Designing a nanobody against a DUF4387 protein

The target is a DUF4387 domain-containing protein from Thermoprotei, possibly a single domain of it. Its site combines an exposed strand with nearby helices and loops.

Target sequence: MVKLYEVARVIRTKNAGPFKLTIDIFLNDVNSYMKLKSKLSKELIAKLYNIREELIEGIYFVDSVLGVKITIIKDVPSDDLRCTDVYGAQQHGPLIDLELD

Starting nanobody: QVQLQESGGGLVQPGGSLRLSCAASGSISRINIMGWYRQTPGNQRELVATISSGGSTKYADSLKGRFTISRENAENTVYLQMNSLKPEDTAIYYCKYIQFYPRGNMEAYWGQGTQVTVSS

Computed backbone of the complex, before any changes:
């Protein structure tokens, strides 16, 4: 059983403006990257983050650098969209422990 | 940025012992994992042992209790005690440091590697 944090070089979650969250993952080796690429889907990410699947804007794979970029639209259903939201800052946990096998 | 300085590798006879050390310096996080991996030509790096800043350890199953990982938190230094060395343990041993940031980021850093050769 191999967890994502054991084979990732970087996992970086950050806000992309007030309404988007980006997650960047760079893997150490091709085998781990191909396993992650075959496993990731909008459905999986939605389950991990407990959000609607349509909030997953995209999953972008860059084979040459063994990298993945995930863009998530923040779910803010009220007029307080401008409030500081720590939601994005707390999203690292679901992916760190993702099992690749 | 984090810099890793490894030492303690070398040539040893079968049955001998070596102690590897790796000192991490720079912007060290409170929550981190340090460890050792090894690599032979033509193969991927494989886990040897890790130890968290809280003291939790993990070992590769195949090492049969011959290796012990420990750390000195005040010096951000990890050690690998390798006993009963076999020719199969010949490899480049890499220090790895995993930094966890409070806001959920992580970064992994690798040392340059130190050669361990077990030969009569």
């Amino acid at each position: 059983m191999v967890k994502l944090y054991e084979v990732a070089r970087v996992i970086r979650t950050k806000n992309a403006g007030p309404f988007k969250l980006t997650i960047d993952i760079f893997l150490n080796d091709v085998n781990s990257y191909m396993k992650l690429k075959s496993k990731l889907s909008k459905e999986l990410i939605a389950k991990l983050y407990n959000i609607r699947e349509e909030l997953i804007e995209g999953i972008y794979f860059v084979d040459s650098v063994l990298g993945v970029k995930i863009t998530i639209i923040k779910d803010v259903p009220s007029d307080d969209l401008r409030c500081t939201d720590v939601y994005g800052a707390q999203q690292h946990g679901p992916l760190i422990d993702l099992e690749l096998d | 940025q984090v810099q890793l300085q490894e030492s303690g590798g070398g040539l040893v006879q079968p049955g001998g012992s070596l102690r590897l050390s790796c000192a991490a310096s720079g912007s060290i996080s409170r929550i981190n994992i340090m460890g050792w991996y090894r690599q032979t030509p033509g193969n991927q790096r494989e886990l040897v042992a890790t130890i968290s800043s809280g003291g939790s350890t993990k070992y590769a199953d195949s090492l049969k209790g011959r290796f012990t990982i420990s750390r000195e938190n005040a010096e951000n230094t990890v050690y690998l005690q390798m006993n009963s060395l076999k020719p199969e343990d010949t490899a480049i041993y890499y220090c790895k440091y995993i930094q966890f940031y409070p806001r959920g980021n992580m970064e992994a850093y690798w040392g340059q590697g130190t050669q361990v050769t077990v030969s009569s």

Numbering runs sequentially along each chain, not by an antibody scheme. Every structure and outcome here is computed, so effects on binding are plausible estimates rather than measurements.

At the start, the binder's CDR3 lies along the target strand from R9 to T13, with M106 and A108 making backbone hydrogen bonds. The binder's I33, I98 and F100 meet target Y5, while its K58 and K96 engage target E6. Each round alters the parent, the best design so far, and only a variant that ranks higher replaces it.

What do K58N and F100H do together? The binder's K58, in CDR2, forms a salt bridge with target E6, and F100, in CDR3, rests against target Y5 and I96. The pair is expected to reduce affinity, and no reliable binding pose emerges. Losing the charge or making the ring more polar could each be responsible.

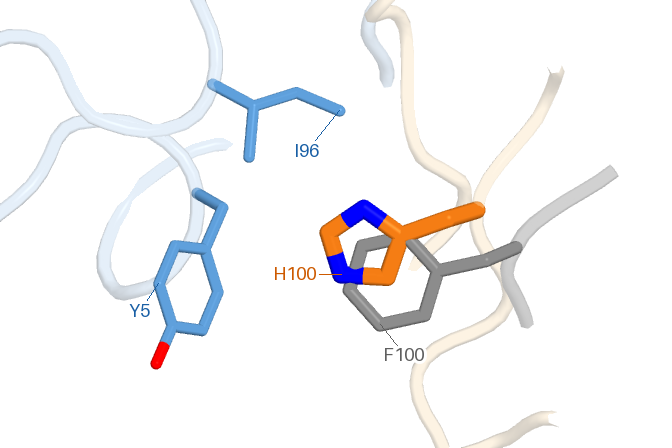
F100H overlaid on the parent's pose near target Y5 and I96, with the old side chain gray, the new one orange and target residues blue. In every panel, a dashed line is a polar contact in that particular model; the description keeps to bonds found in a majority of the models.

How about G104D with A108R, both in CDR3? G104 grazes target I11, H92 and I96, while A108 bonds backbone to backbone with target R9. This variant ranks lower, with its placement uncertain. Aspartate may crowd the glycine's space, or the new arginine may repel R9.

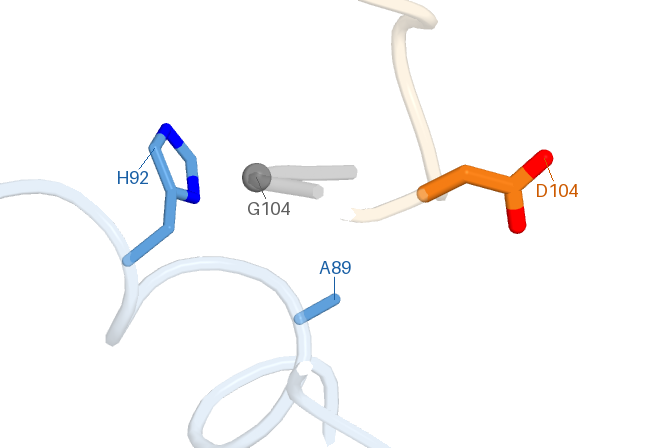
G104D overlaid on the parent's pose, with target A89 and H92.

What if R103H accompanies G104R? In CDR3, R103 has no consistent target contact, and G104 has only the light ones just described. Affinity is expected to fall. The complex cannot be modelled with confidence, so contacts cannot tell us which change matters.

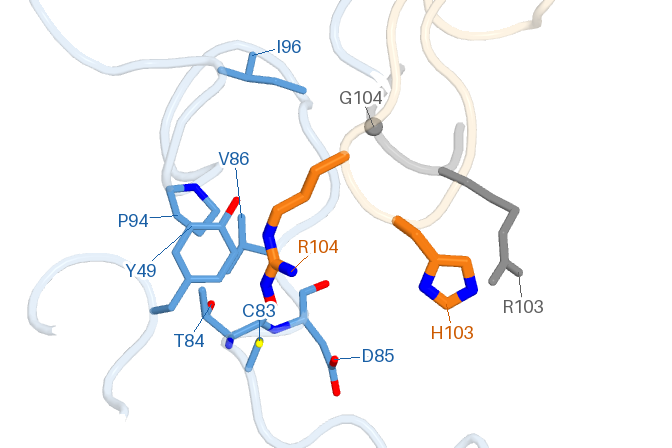
R103H and G104R, with target Y49, D85, P94 and I96.

What does I31D do in CDR1? The binder's I31 has no regular partner on the target. The change is expected to enhance affinity greatly, and the variant becomes the parent. D31 lies against target H92 and hydrogen-bonds to it, and the binder's F100 now reaches H92 too. A carboxylate can accept a hydrogen bond from histidine, as isoleucine cannot, so it probably adds an anchor on this target loop.

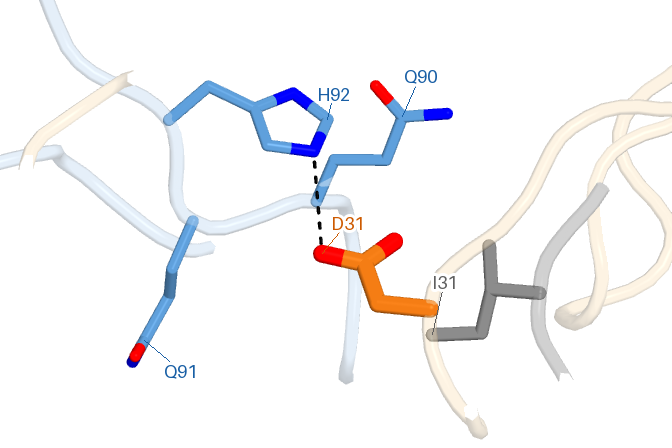
I31D beside target Q90, Q91 and H92.

What happens when S52P joins G104R? S52, in CDR2, makes no lasting contact, and G104 now skims target I11, G93 and I96. The result ranks lower. P52 remains unengaged, R104 meets target Y87, G93 and P94, and the binder's M106 gains target V10, but its N105 loses a hydrogen bond to target T13. The arginine may disturb the loop, though proline could also contribute.

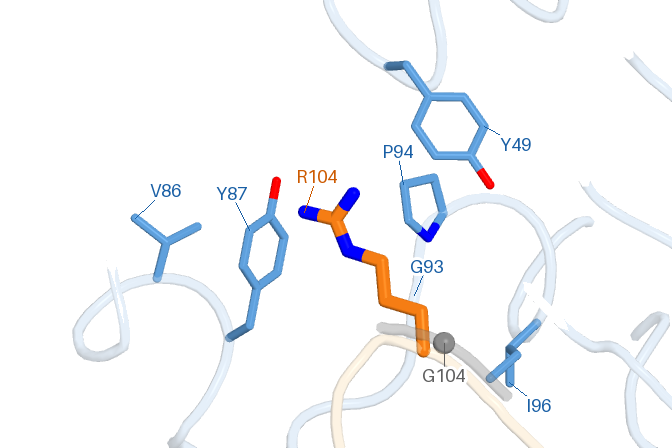
G104R among target Y87, G93, P94 and I96.

And R103H alone? In this parent, R103 only brushes target T13 and D79. Expected affinity is about the same, so the parent stays. H103 is similarly loose beside target T13, D85 and Y87. This tolerance suggests that G104R was the costlier partner when the two were combined, although the parent was different then.

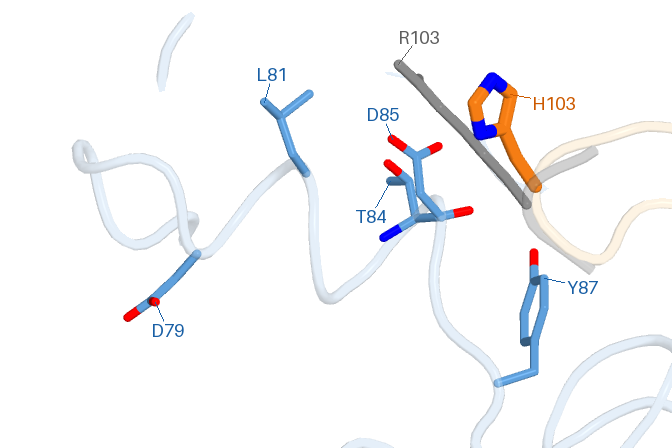
R103H near target D79, D85 and Y87.

Next, what of G104L with A108H? G104 sits lightly by target I11, G93 and I96, and A108 both touches target R9 and bonds to its backbone. The pair ranks far lower and yields no dependable pose. Both changes add bulk close to the strand pairing, where space may be short.

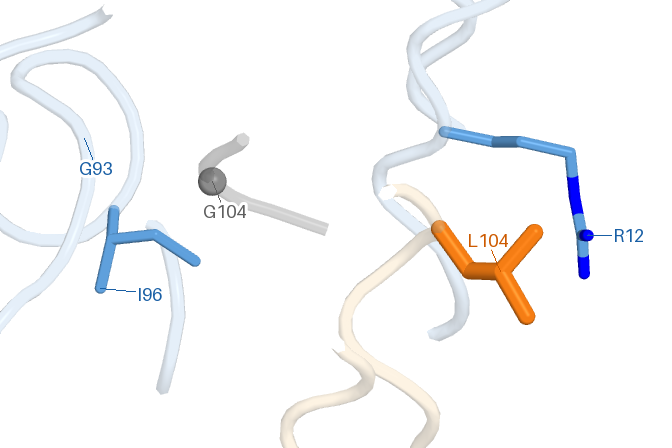
G104L overlaid on the parent's pose, with target R12, G93 and I96.

How do F100S and E107I fare? In CDR3, F100 contacts target Y5, H92 and I96, and E107 makes a salt bridge with target R12. A large drop in affinity is expected, with no trustworthy pose. Serine cannot fill a ring's space and isoleucine cannot pair with a charge, but we cannot divide the loss between them.

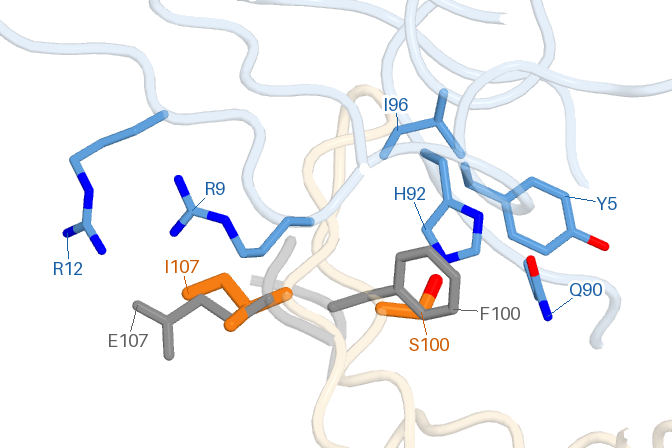
F100S and E107I overlaid on the parent's pose, with target Y5, R12, H92 and I96.

What follows from S52D? The binder's S52 has no steady partner to give up. The variant ranks about level with the parent and is not kept. D52 finds no partner either, while the binder's M106 trades target Y5 for V10. The new charge apparently lies too far out to matter.

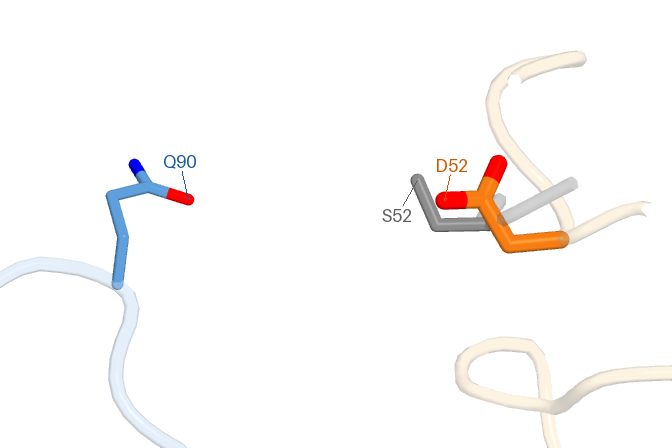
S52D with target Q90.

Now, what about Y101F and N105S in CDR3? Y101 has no stable contact, whereas N105 lies against target R12 and T13 and hydrogen-bonds to both the backbone and side chain of T13. Together the changes are expected to enhance affinity, and both pass into the new parent. F101 stays unengaged, and S105 keeps the bond to the T13 backbone. The binder's R103 now settles against T13, bonding to its backbone and to target N15. The smaller serine may make room for this, though a contribution from F101 cannot be excluded.

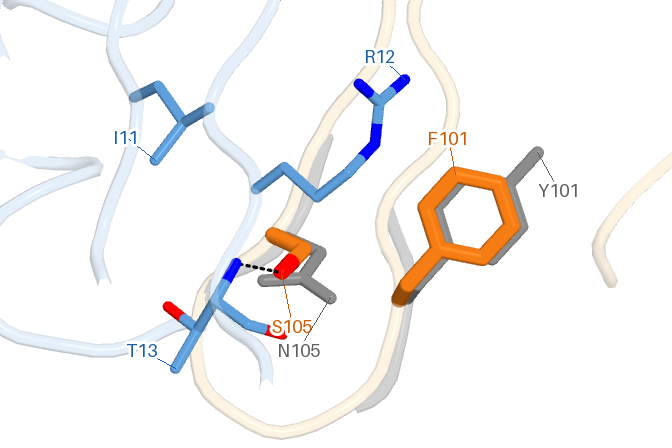
N105S and Y101F, with target I11, R12 and T13.

Where do K58N and M106W lead? K58 pairs with target E6. M106 nestles among target Y5, A8, I11 and I96 and bonds backbone to backbone with I11. This design ranks much lower and has no convincing pose. Tryptophan may be too bulky for a hollow that flexible methionine fits, and the missing salt bridge may also count.

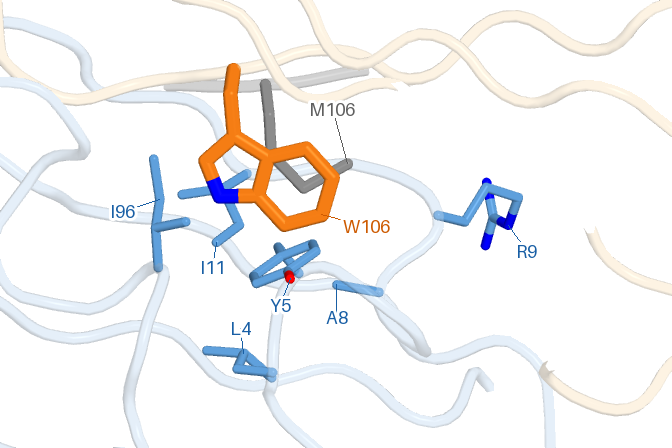
M106W among target Y5, A8, I11 and I96.

What comes of G104W with A108I? G104 lightly meets target I11, H92 and I96, and A108 still pairs with target R9. The changes are expected to reduce affinity sharply, and the binder's position becomes uncertain. Crowding at either of these small residues is a plausible cause.

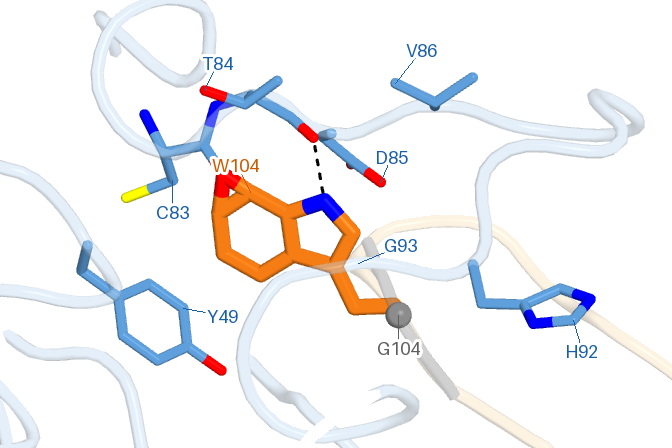
G104W with target Y49, V86, H92 and G93.

What does R103K do at this point? R103 rests on target T13 and hydrogen-bonds to T13 and N15. The ranking is essentially unchanged, and arginine stays. K103 keeps the bond from its own backbone to T13 and touches target T13, D80 and T84, but lacks arginine's other bonds. Those bonds may be dispensable, or the new contacts may compensate.

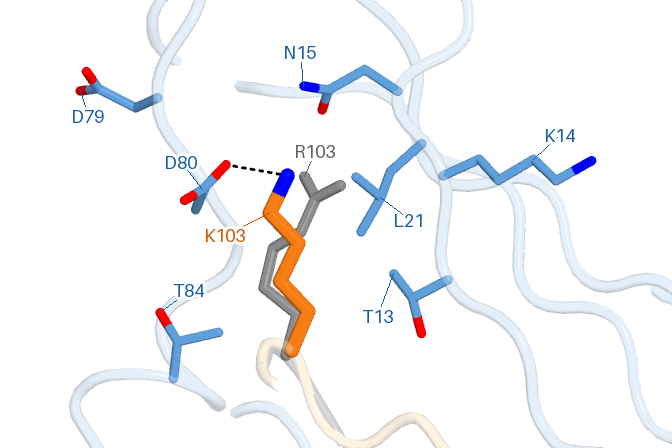
R103K near target T13, N15, D80 and T84.

What if D31I and S105N restore the starting residues there? D31 holds target H92, and S105 bonds to the backbone of target T13. The variant ranks far lower, and its pose shifts. I31 meets target Q90 instead, and N105 touches R12 while keeping the T13 backbone bond. The binder's R103 loses its bonds to N15 and the T13 backbone, and E107 loses its salt bridge. F101 is still present, so it seems unable to sustain the gains alone.

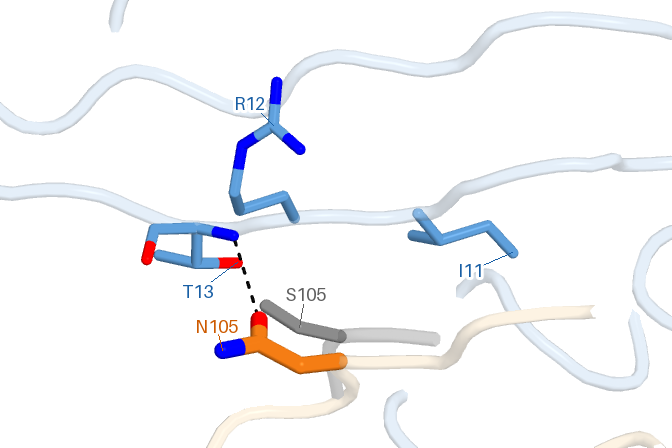
S105N beside target I11, R12 and T13.

How do D31T and S105Q compare with the parent? The same hydrogen bonds, to target H92 and T13, are in play. Affinity is expected to be greatly reduced. The binder shifts, T31 merely grazes target Q91, H92, G93 and I96, Q105 has no steady contact, and R103 loses its bond to the T13 backbone. Polarity alone seems insufficient, with reach or charge probably mattering too.

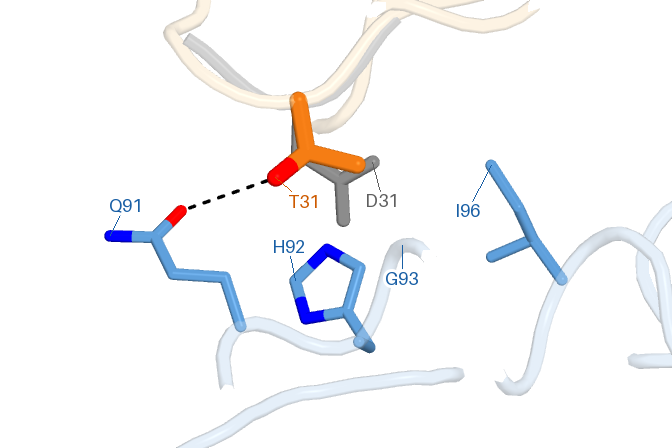
D31T with the old binder overlaid on the new pose, near target Q91, H92, G93 and I96.

And S105G by itself? Serine's contact is its hydrogen bond to the backbone of target T13. The change is expected to reduce affinity. In a shifted pose, G105 only skims target I11, H92 and I96. The binder's M106 gains target V10, but R103 loses its T13 bonds and D31 no longer sits snugly against H92. Smallness is apparently not enough, and serine's hydroxyl may help hold the loop in place.

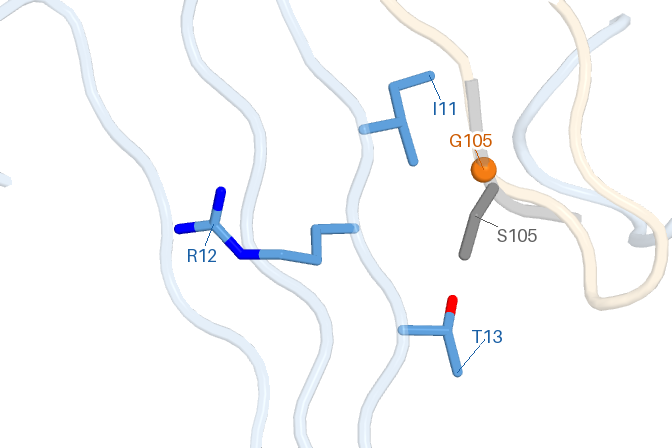
S105G beside target I11, R12 and T13.

What does G104L do on its own? The glycine has just faint contact with target I11, H92 and I96. This variant ranks far below the parent. L104 reaches target Y49 and L81, and the binder's M106 and E107 gain target V10, while D31 loses its close fit against H92. Every variant replacing G104 ranks lower, whether the newcomer is charged or hydrophobic, which suggests that the loop needs glycine's size or backbone freedom.

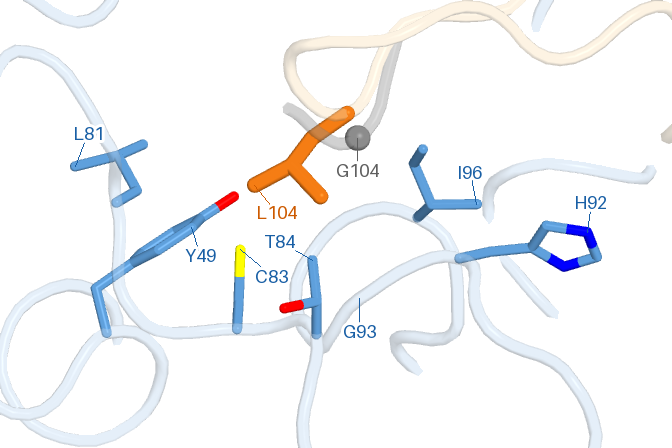
G104L with target Y49, L81, H92 and I96.

How does I98F fare? The binder's I98, in CDR3, leans against target Y5. The change is expected to reduce affinity substantially, and no credible pose is found. Both side chains are hydrophobic, so shape is the likely cause, with the rigid ring perhaps too large beside Y5.

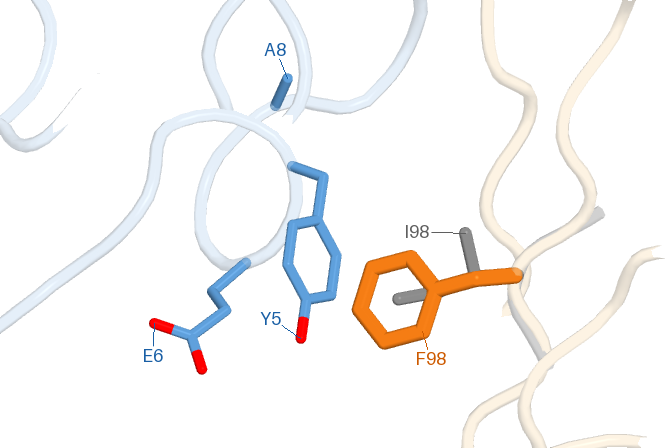
I98F overlaid on the parent's pose, with target Y5, E6 and A8.

The best design overall carries I31D, Y101F and N105S. It ranks far higher than the start, and its predicted interface is moderately confident.

Final nanobody: QVQLQESGGGLVQPGGSLRLSCAASGSISRDNIMGWYRQTPGNQRELVATISSGGSTKYADSLKGRFTISRENAENTVYLQMNSLKPEDTAIYYCKYIQFFPRGSMEAYWGQGTQVTVSS

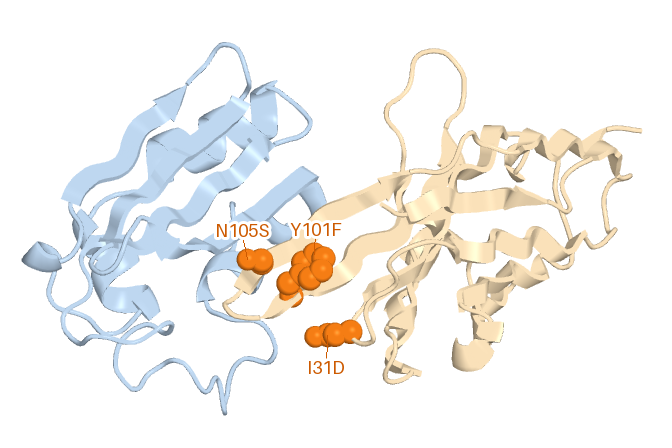
The final complex, with the target pale blue, the binder pale orange and side chains that differ from the start as orange spheres.

What, then, does this target want? The predictions favor a CDR3 paired with the target strand, through the backbones of binder M106 and A108 against target I11 and R9. They favor aspartate at binder position 31 for target H92, and a small hydrogen-bonding serine at 105 for target T13. Around target Y5 and I96, they favor the close hydrophobic fit of binder I33, I98, F100 and M106. The binder's K58 and E107 supply complementary charges for target E6 and R12, and K96 bonds to the E6 backbone. I33 and K96 are untested, and the evidence for 58, 100, 106, 107 and 108 comes only from paired changes.

Binder positions 52 and 103 tolerate some variation. The predictions argue against a side chain at 104, an aromatic ring at 98 or glycine at 105 and, less directly, against extra bulk at 106 or 108 and the loss of either salt bridge.